The target is a dinitrogenase iron-molybdenum cofactor biosynthesis domain-containing protein from Thermodesulfobacteriota.

Target sequence: MKIAVPIEGEMIAEHFGHAPQFAIYTVEGDTLKKELLVPPPHEPGVIPQWLSSLGVDCILCGMLGHRAVAFFEEFGIKIVSGVPPMPADEAVAQFLAGTLRVTPRFCGGGHGHGCGGHGHRL

Starting nanobody, numbered sequentially like the target: QVQLVETGGGLVQAGGSLRLSCAASGSISGITSLGWFRQAPGKEREFVATIIRALGSTYYADSVKGRFTISRDNGKNMVYLQMHSLKPEDTAIYYCAANVIRLGRGLEQIYYWGQGTQVTVSS

Structure prediction before any mutation:
Amino acid sequence: MKIAVPIEGEMIAEHFGHAPQFAIYTVEGDTLKKELLVPPPHEPGVIPQWLSSLGVDCILCGMLGHRAVAFFEEFGIKIVSGVPPMPADEAVAQFLAGTLRVTPRFCGGGHGHGCGGHGHRL
Amino acid sequence: QVQLVETGGGLVQAGGSLRLSCAASGSISGITSLGWFRQAPGKEREFVATIIRALGSTYYADSVKGRFTISRDNGKNMVYLQMHSLKPEDTAIYYCAANVIRLGRGLEQIYYWGQGTQVTVSS
């Protein structure tokens, strides 16, 4: 599983299109690899296509507009949006632990909350 | 499906120790973390401890920090909860839990639960 996180330094960047880097986390069984990559220029669909070409399965990010959501969905990249300001490594750790809490998405991205056990927020 | 089987519960006096074990079986490739929750009578199920498979990182509820240790056995899909300095308020049913992330047509996050094991701490 490959997880992309737009970053500024160690922190999740609030806007993926202006993030100076992406952290790509490859999770395979008992191993995790982290790569730092410089994204292509922010143009409509360019970054989602680039992440798709890397084999990215999901993105952890702040709030997304519906246009960006449409591009990620077109490329089959799953979206975890509404992640609060925090270190990217910590957000990925909480995601893998099933403890990551996200705020409700403002732009109509729907609420993927609720489960039998507490901690389902995807 | 993931199956979780807990062992090691019992009755112990305050200040005593217990070690809980959990075996995971079935479709275990999607497990991202293994951990423990507990439920005391009349209370909601609460987080105790977890270990993240890919990182080896451990996380604890504040109420158990310094007294409980979570560990896993590589290659056997076993998770352990070593409990020391037990208190009457630790009395609960302890559940093994597995967090599973699946990349089907959508992103799915599912907890699987064991049947639970009773821990009773007498004063």

All structures and changes in binding described here are computed, and none has been measured.

The first round puts phenylalanine in place of the binder's Ile52 and tryptophan in place of Ile101. Ile52, in CDR2, rests on Ala93, Leu96 and Ala97 of a target helix, while Ile101, in CDR3, meets the target's Met1, Phe95 and Leu96. Computed binding goes down sharply, and no reliable pose emerges. One or both rings may be too large for the space against the helix.

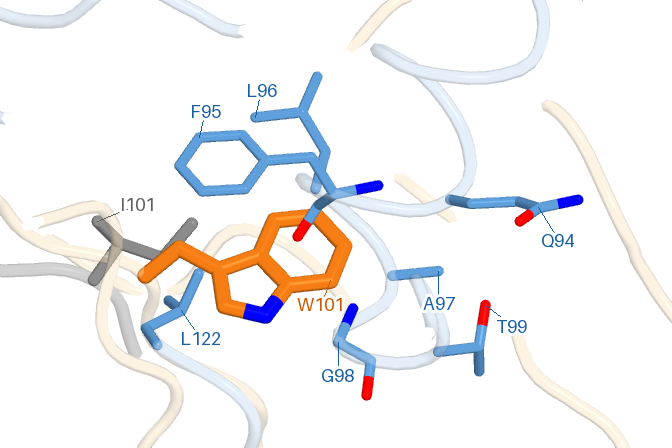
Tryptophan in place of Ile101, laid onto the earlier pose near target Phe95 and Leu96, with the old side chain gray, the new one orange and target residues blue. Here and below, any dashes link polar atoms that lie close in one sampled model; a bond that most other predictions lack is treated as absent in the text.

Next come arginine in place of the helix-facing Ile52 and asparagine in place of Tyr59, a CDR2 residue that grazes target Ala93. The variant is a poorer predicted binder. It docks differently, with Arg52 against target Met1 and Asn59 making no lasting contact. A long, charged side chain probably suits the nonpolar helix face badly, though the loss of the tyrosine may also matter.

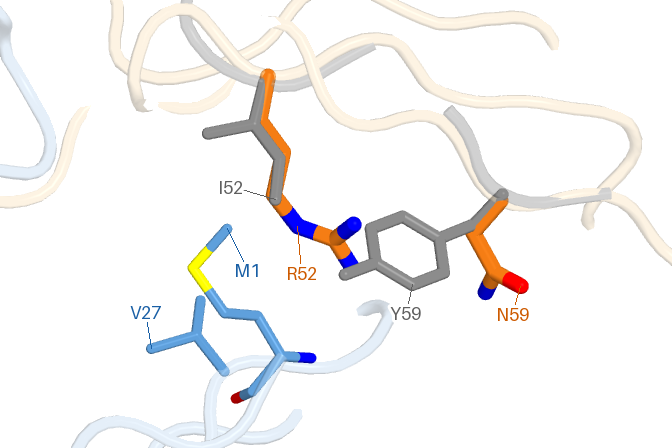
Arginine in place of Ile52 and asparagine in place of Tyr59, with the old binder laid onto the new pose, beside target Met1 and Val27.

Alanine in place of Ile52 is then paired with serine in place of Ile110, a CDR3 residue with no regular hold on the target. Predicted affinity is much lower, and the binder cannot be placed with confidence. A methyl group may be too small to cover target Leu96 and Ala97, or Ile110 may support the binder's own loop.

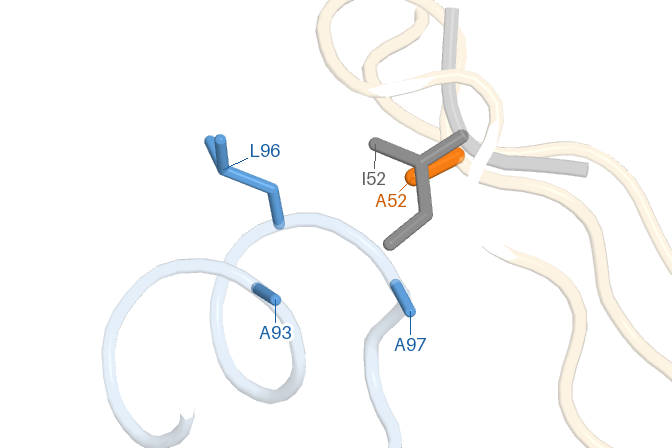
Alanine in place of Ile52, with target Ala93, Leu96 and Ala97.

The following round has a single edit, glycine in place of Ala54. This CDR2 alanine lightly brushes the target's Val27 and the turn running from Gly29 to Leu32. The design is predicted to bind far more weakly and has no dependable pose. Such light contacts hardly explain the drop, but glycine's flexibility may loosen CDR2.

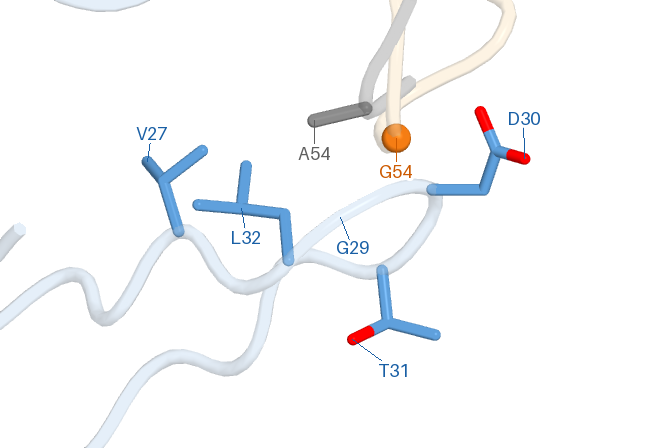
Glycine in place of Ala54, with target Val27 and Gly29 through Leu32.

In CDR3, arginine is tried in place of Leu107, which lies against the target's Lys78 and Phe95. Computed binding goes down. Arg107 finds no stable partner, and a new hydrogen bond from the binder's Gln109 to the backbone of target Phe95 does not compensate. The edit likely costs a hydrophobic contact while bringing positive charge toward a lysine.

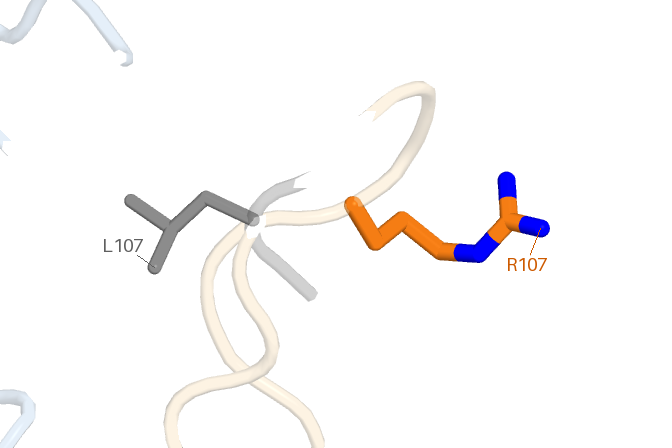
Arginine in place of Leu107, with the old binder laid onto the new pose and no target residue near enough to draw.

Glutamate in place of Ala54 changes the residue beside the target's turn again. The result is a much poorer predicted binder, with no trustworthy pose. A carboxylate here would plausibly be crowded, and repelled by target Asp30. The starting design is still the running best.

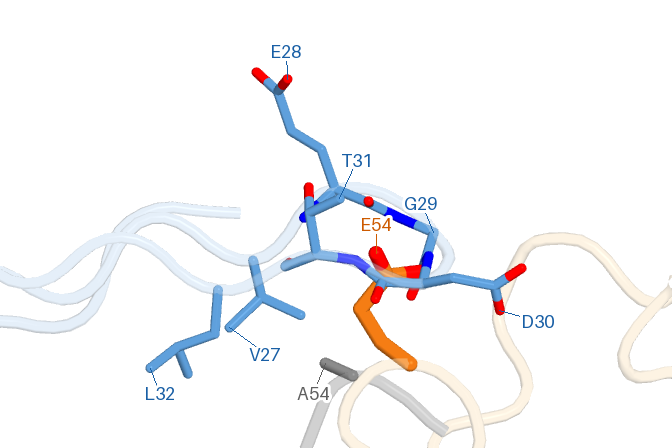
Glutamate in place of Ala54, laid onto the earlier pose, with target Val27 through Leu32.

Two edits follow together: phenylalanine in place of Leu55 and phenylalanine in place of Leu103. In CDR2, Leu55 touches target Leu32 and Ala93, and in CDR3, Leu103 touches target Met1 and Asp57. Predicted affinity is higher, and this design becomes the running best. Both rings keep the old contacts, while Phe55 also reaches the target's Tyr25, Asp89, Val92 and Leu96, and Phe103 adds Cys58 and Lys78. The broader side chains appear to fill space that the leucines leave open, although their shares of the gain cannot be separated.

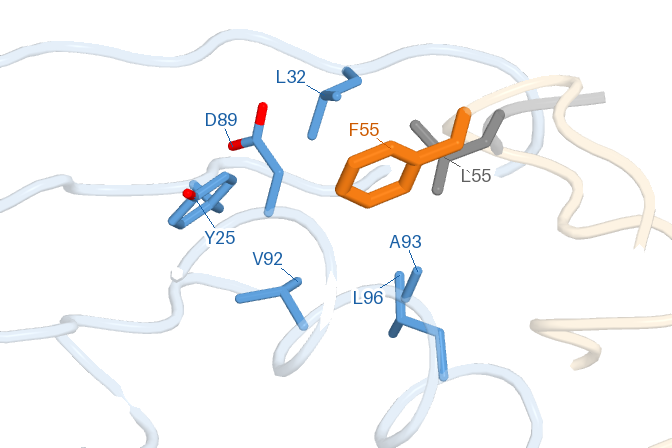
Phenylalanine in place of Leu55, with target Tyr25, Leu32, Asp89, Val92, Ala93 and Leu96.

The next round brings leucine in place of Ile28 and leucine in place of Asn99. Ile28, in CDR1, has no lasting target contact, whereas Asn99, in CDR3, hydrogen-bonds to the backbone of target Leu96 and leans on Ala97. This variant is predicted to bind more tightly, so both edits join the running best. Leu28 remains out of contact, and Leu99 keeps Ala97 without the hydrogen bond. The binder's Tyr59 gains target Gln94 and Ala97, and Phe103 gains Phe95, while Arg105 and Leu107 let go of target Lys78. A closer nonpolar fit along the helix may outweigh the losses, but neither edit is tested alone.

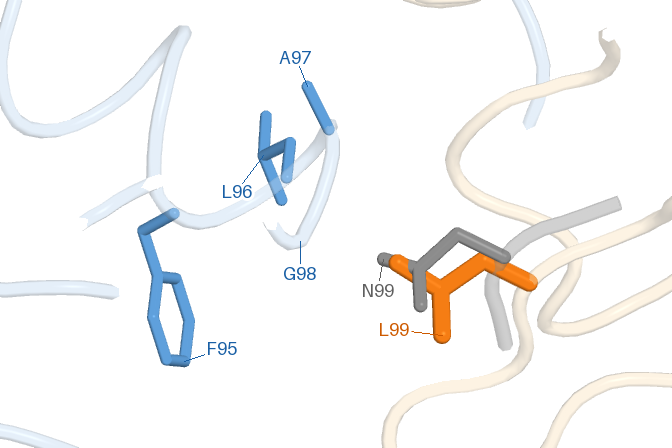
Leucine in place of Asn99, with target Phe95 through Gly98.

Threonine in place of Ser33 is then combined with leucine in place of Phe55. Ser33, in CDR1, hydrogen-bonds to the backbone of target Leu96, and Phe55 spans the gap between the target's strands and helix. Computed binding goes down steeply. Thr33 keeps the bond and adds target Ala97, but Leu55 reaches only Leu32 and Ala93, and the binder's Tyr59 loses both Ala97 and a hydrogen bond to target Glu90. Losing the ring is a likely cause, though the threonine may contribute.

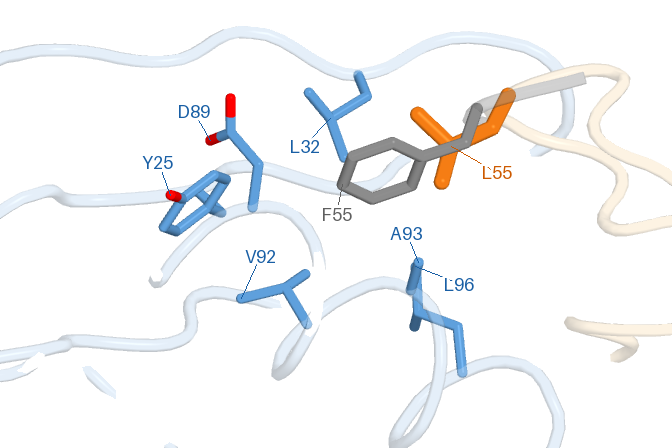
Leucine in place of Phe55, with target Tyr25, Leu32, Asp89, Val92, Ala93 and Leu96.

Another round tests threonine in place of Arg53, a CDR2 residue that lies along target Gly29 and forms a salt bridge with Asp30. Predicted affinity is lower. Thr53 only skims the turn, and a new contact between the binder's framework Phe47 and target Thr99 does not make up the difference. The short, neutral side chain presumably lacks the reach and charge to engage Asp30.

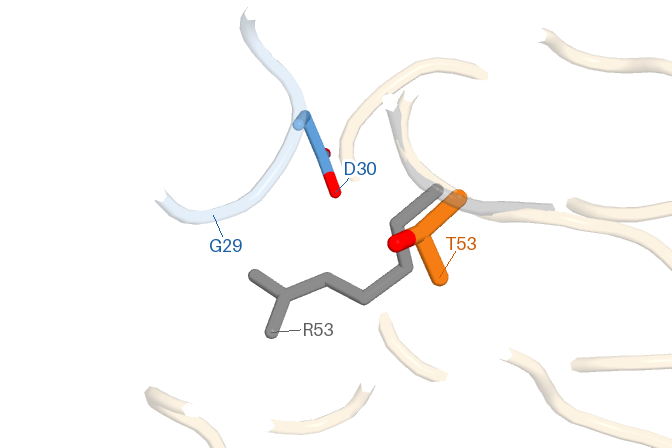
Threonine in place of Arg53, with target Gly29 and Asp30.

Valine in place of Ala54 comes with glutamate in place of Gly106. The alanine sits loosely by the target's turn, and the CDR3 glycine grazes target Lys78. Computed binding is about unchanged, and the running best stays. Val54 settles against target Val27, Asp30, Thr31 and Leu32, while Glu106 only brushes the target's Lys78 and His111. The binder's Arg105 and Leu107 regain Lys78, but Arg53 lies less closely on Asp30 and Phe55 loses Asp89, so gains and losses may cancel. Set beside glycine and glutamate, valine suggests that position 54 accepts a compact nonpolar side chain.

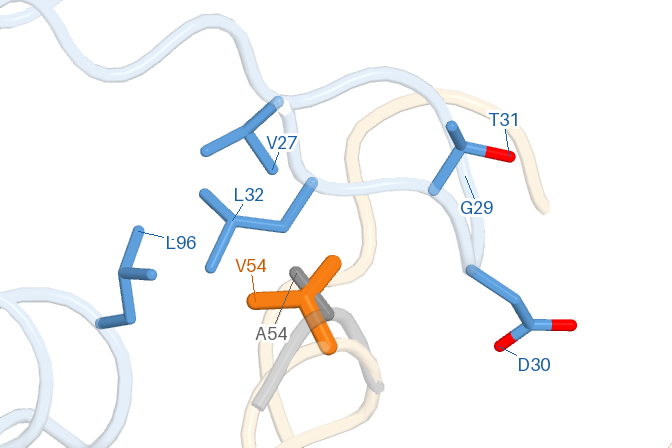
Valine in place of Ala54, with target Val27, Gly29 through Leu32, and Leu96.

Lysine in place of Arg53 keeps a positive charge on the residue that pairs with target Asp30. The design is predicted to bind more weakly. Lys53 makes only glancing contact with Gly29 and Asp30, and the salt bridge is gone. Since threonine also falls short, the site seems to need the reach and flat guanidinium group of arginine as well as its charge.

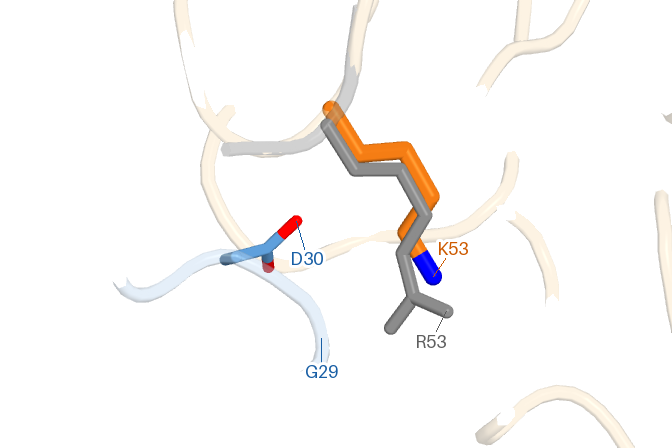
Lysine in place of Arg53, with target Gly29 and Asp30.

Back in CDR3, isoleucine goes in place of Phe103, whose ring contacts the target's Met1, Asp57, Cys58, Lys78 and Phe95. This is a poorer predicted binder. Ile103 no longer reaches Cys58 or Phe95, and small gains at the binder's Ile101 and Arg105 do not offset that. Because the edit is made alone, it supports the inference that this patch prefers a broad ring to a smaller aliphatic group.

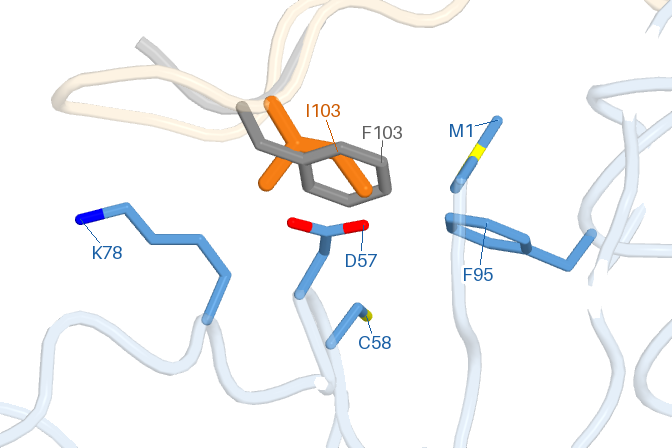
Isoleucine in place of Phe103, with target Met1, Asp57, Cys58, Lys78 and Phe95.

Lysine in place of Leu107 is tried together with phenylalanine in place of Tyr111, both in CDR3. Leu107 rests on target Phe95, and Tyr111 by now only grazes target Ala97 and Gly98. Computed binding goes down. Neither new residue holds on to the target. The binder's Glu108 gains a salt bridge with target Lys78, while Gly104 loses its backbone hydrogen bond to that lysine. As with arginine, a cation at 107 seems a poor substitute for leucine, although the missing tyrosine hydroxyl could play a part.

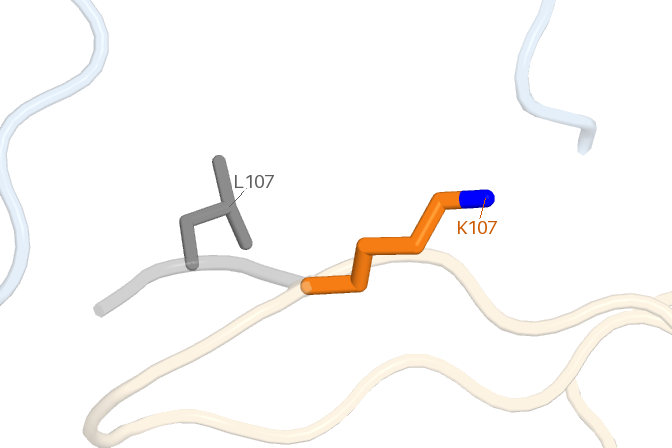
Lysine in place of Leu107, with the old binder laid onto the new pose and no target residue within drawing range.

Valine in place of Ile52 trims one carbon from the side chain lying on target Leu96 and Ala97. The variant is predicted to bind more tightly and becomes the running best. Val52 keeps both contacts, while the binder's Thr50 now meets target Ala97 and Phe47 meets Thr99. The shorter branch may let the nanobody sit closer to the helix. The earlier paired edits to alanine, phenylalanine and arginine are consistent with a narrow preference for a mid-sized nonpolar residue here.

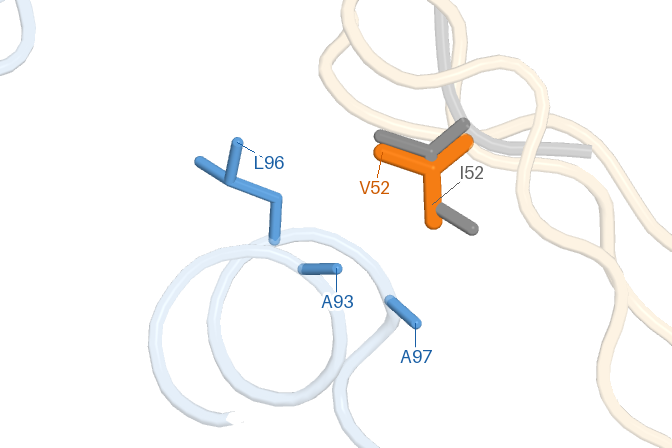
Valine in place of Ile52, with target Ala93, Leu96 and Ala97.

This design is the best overall, carrying Leu28, Val52, Phe55, Leu99 and Phe103. Its predicted affinity is much higher than that of the starting nanobody, and its interface is modelled with confidence.

Final sequence: QVQLVETGGGLVQAGGSLRLSCAASGSLSGITSLGWFRQAPGKEREFVATIVRAFGSTYYADSVKGRFTISRDNGKNMVYLQMHSLKPEDTAIYYCAALVIRFGRGLEQIYYWGQGTQVTVSS

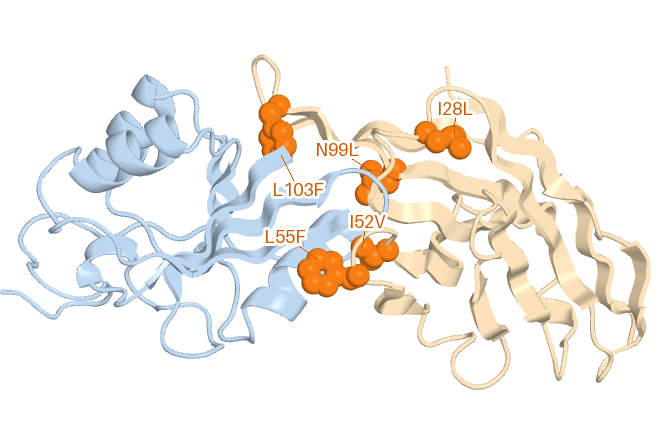
The final complex, with the target pale blue, the binder pale orange and side chains that differ from the start as orange spheres.

The predictions favor a binder that covers the target's helix from Asp89 to Ala97 with well-fitted nonpolar side chains: valine at 52, isoleucine at 101, leucine at 107 and, on the evidence of a paired edit, leucine at 99. Phenylalanines at 55 and 103 bridge from that helix to the neighboring strands, with the more direct evidence at 103. In the model, the binder's Arg53 and framework Arg72 form salt bridges with target Asp30, Thr32 and Ser33 hydrogen-bond to the backbone of target Leu96, and Tyr59 bonds to target Glu90. Position 54 suits alanine and appears to tolerate valine. The predictions count against glycine or glutamate at 54, lysine or threonine at 53, isoleucine at 103 and positive charge at 107. Less certainly, since those edits come in pairs, they also disfavor a return to leucine at 55, a very small, bulky or charged residue at 52, and tryptophan at 101.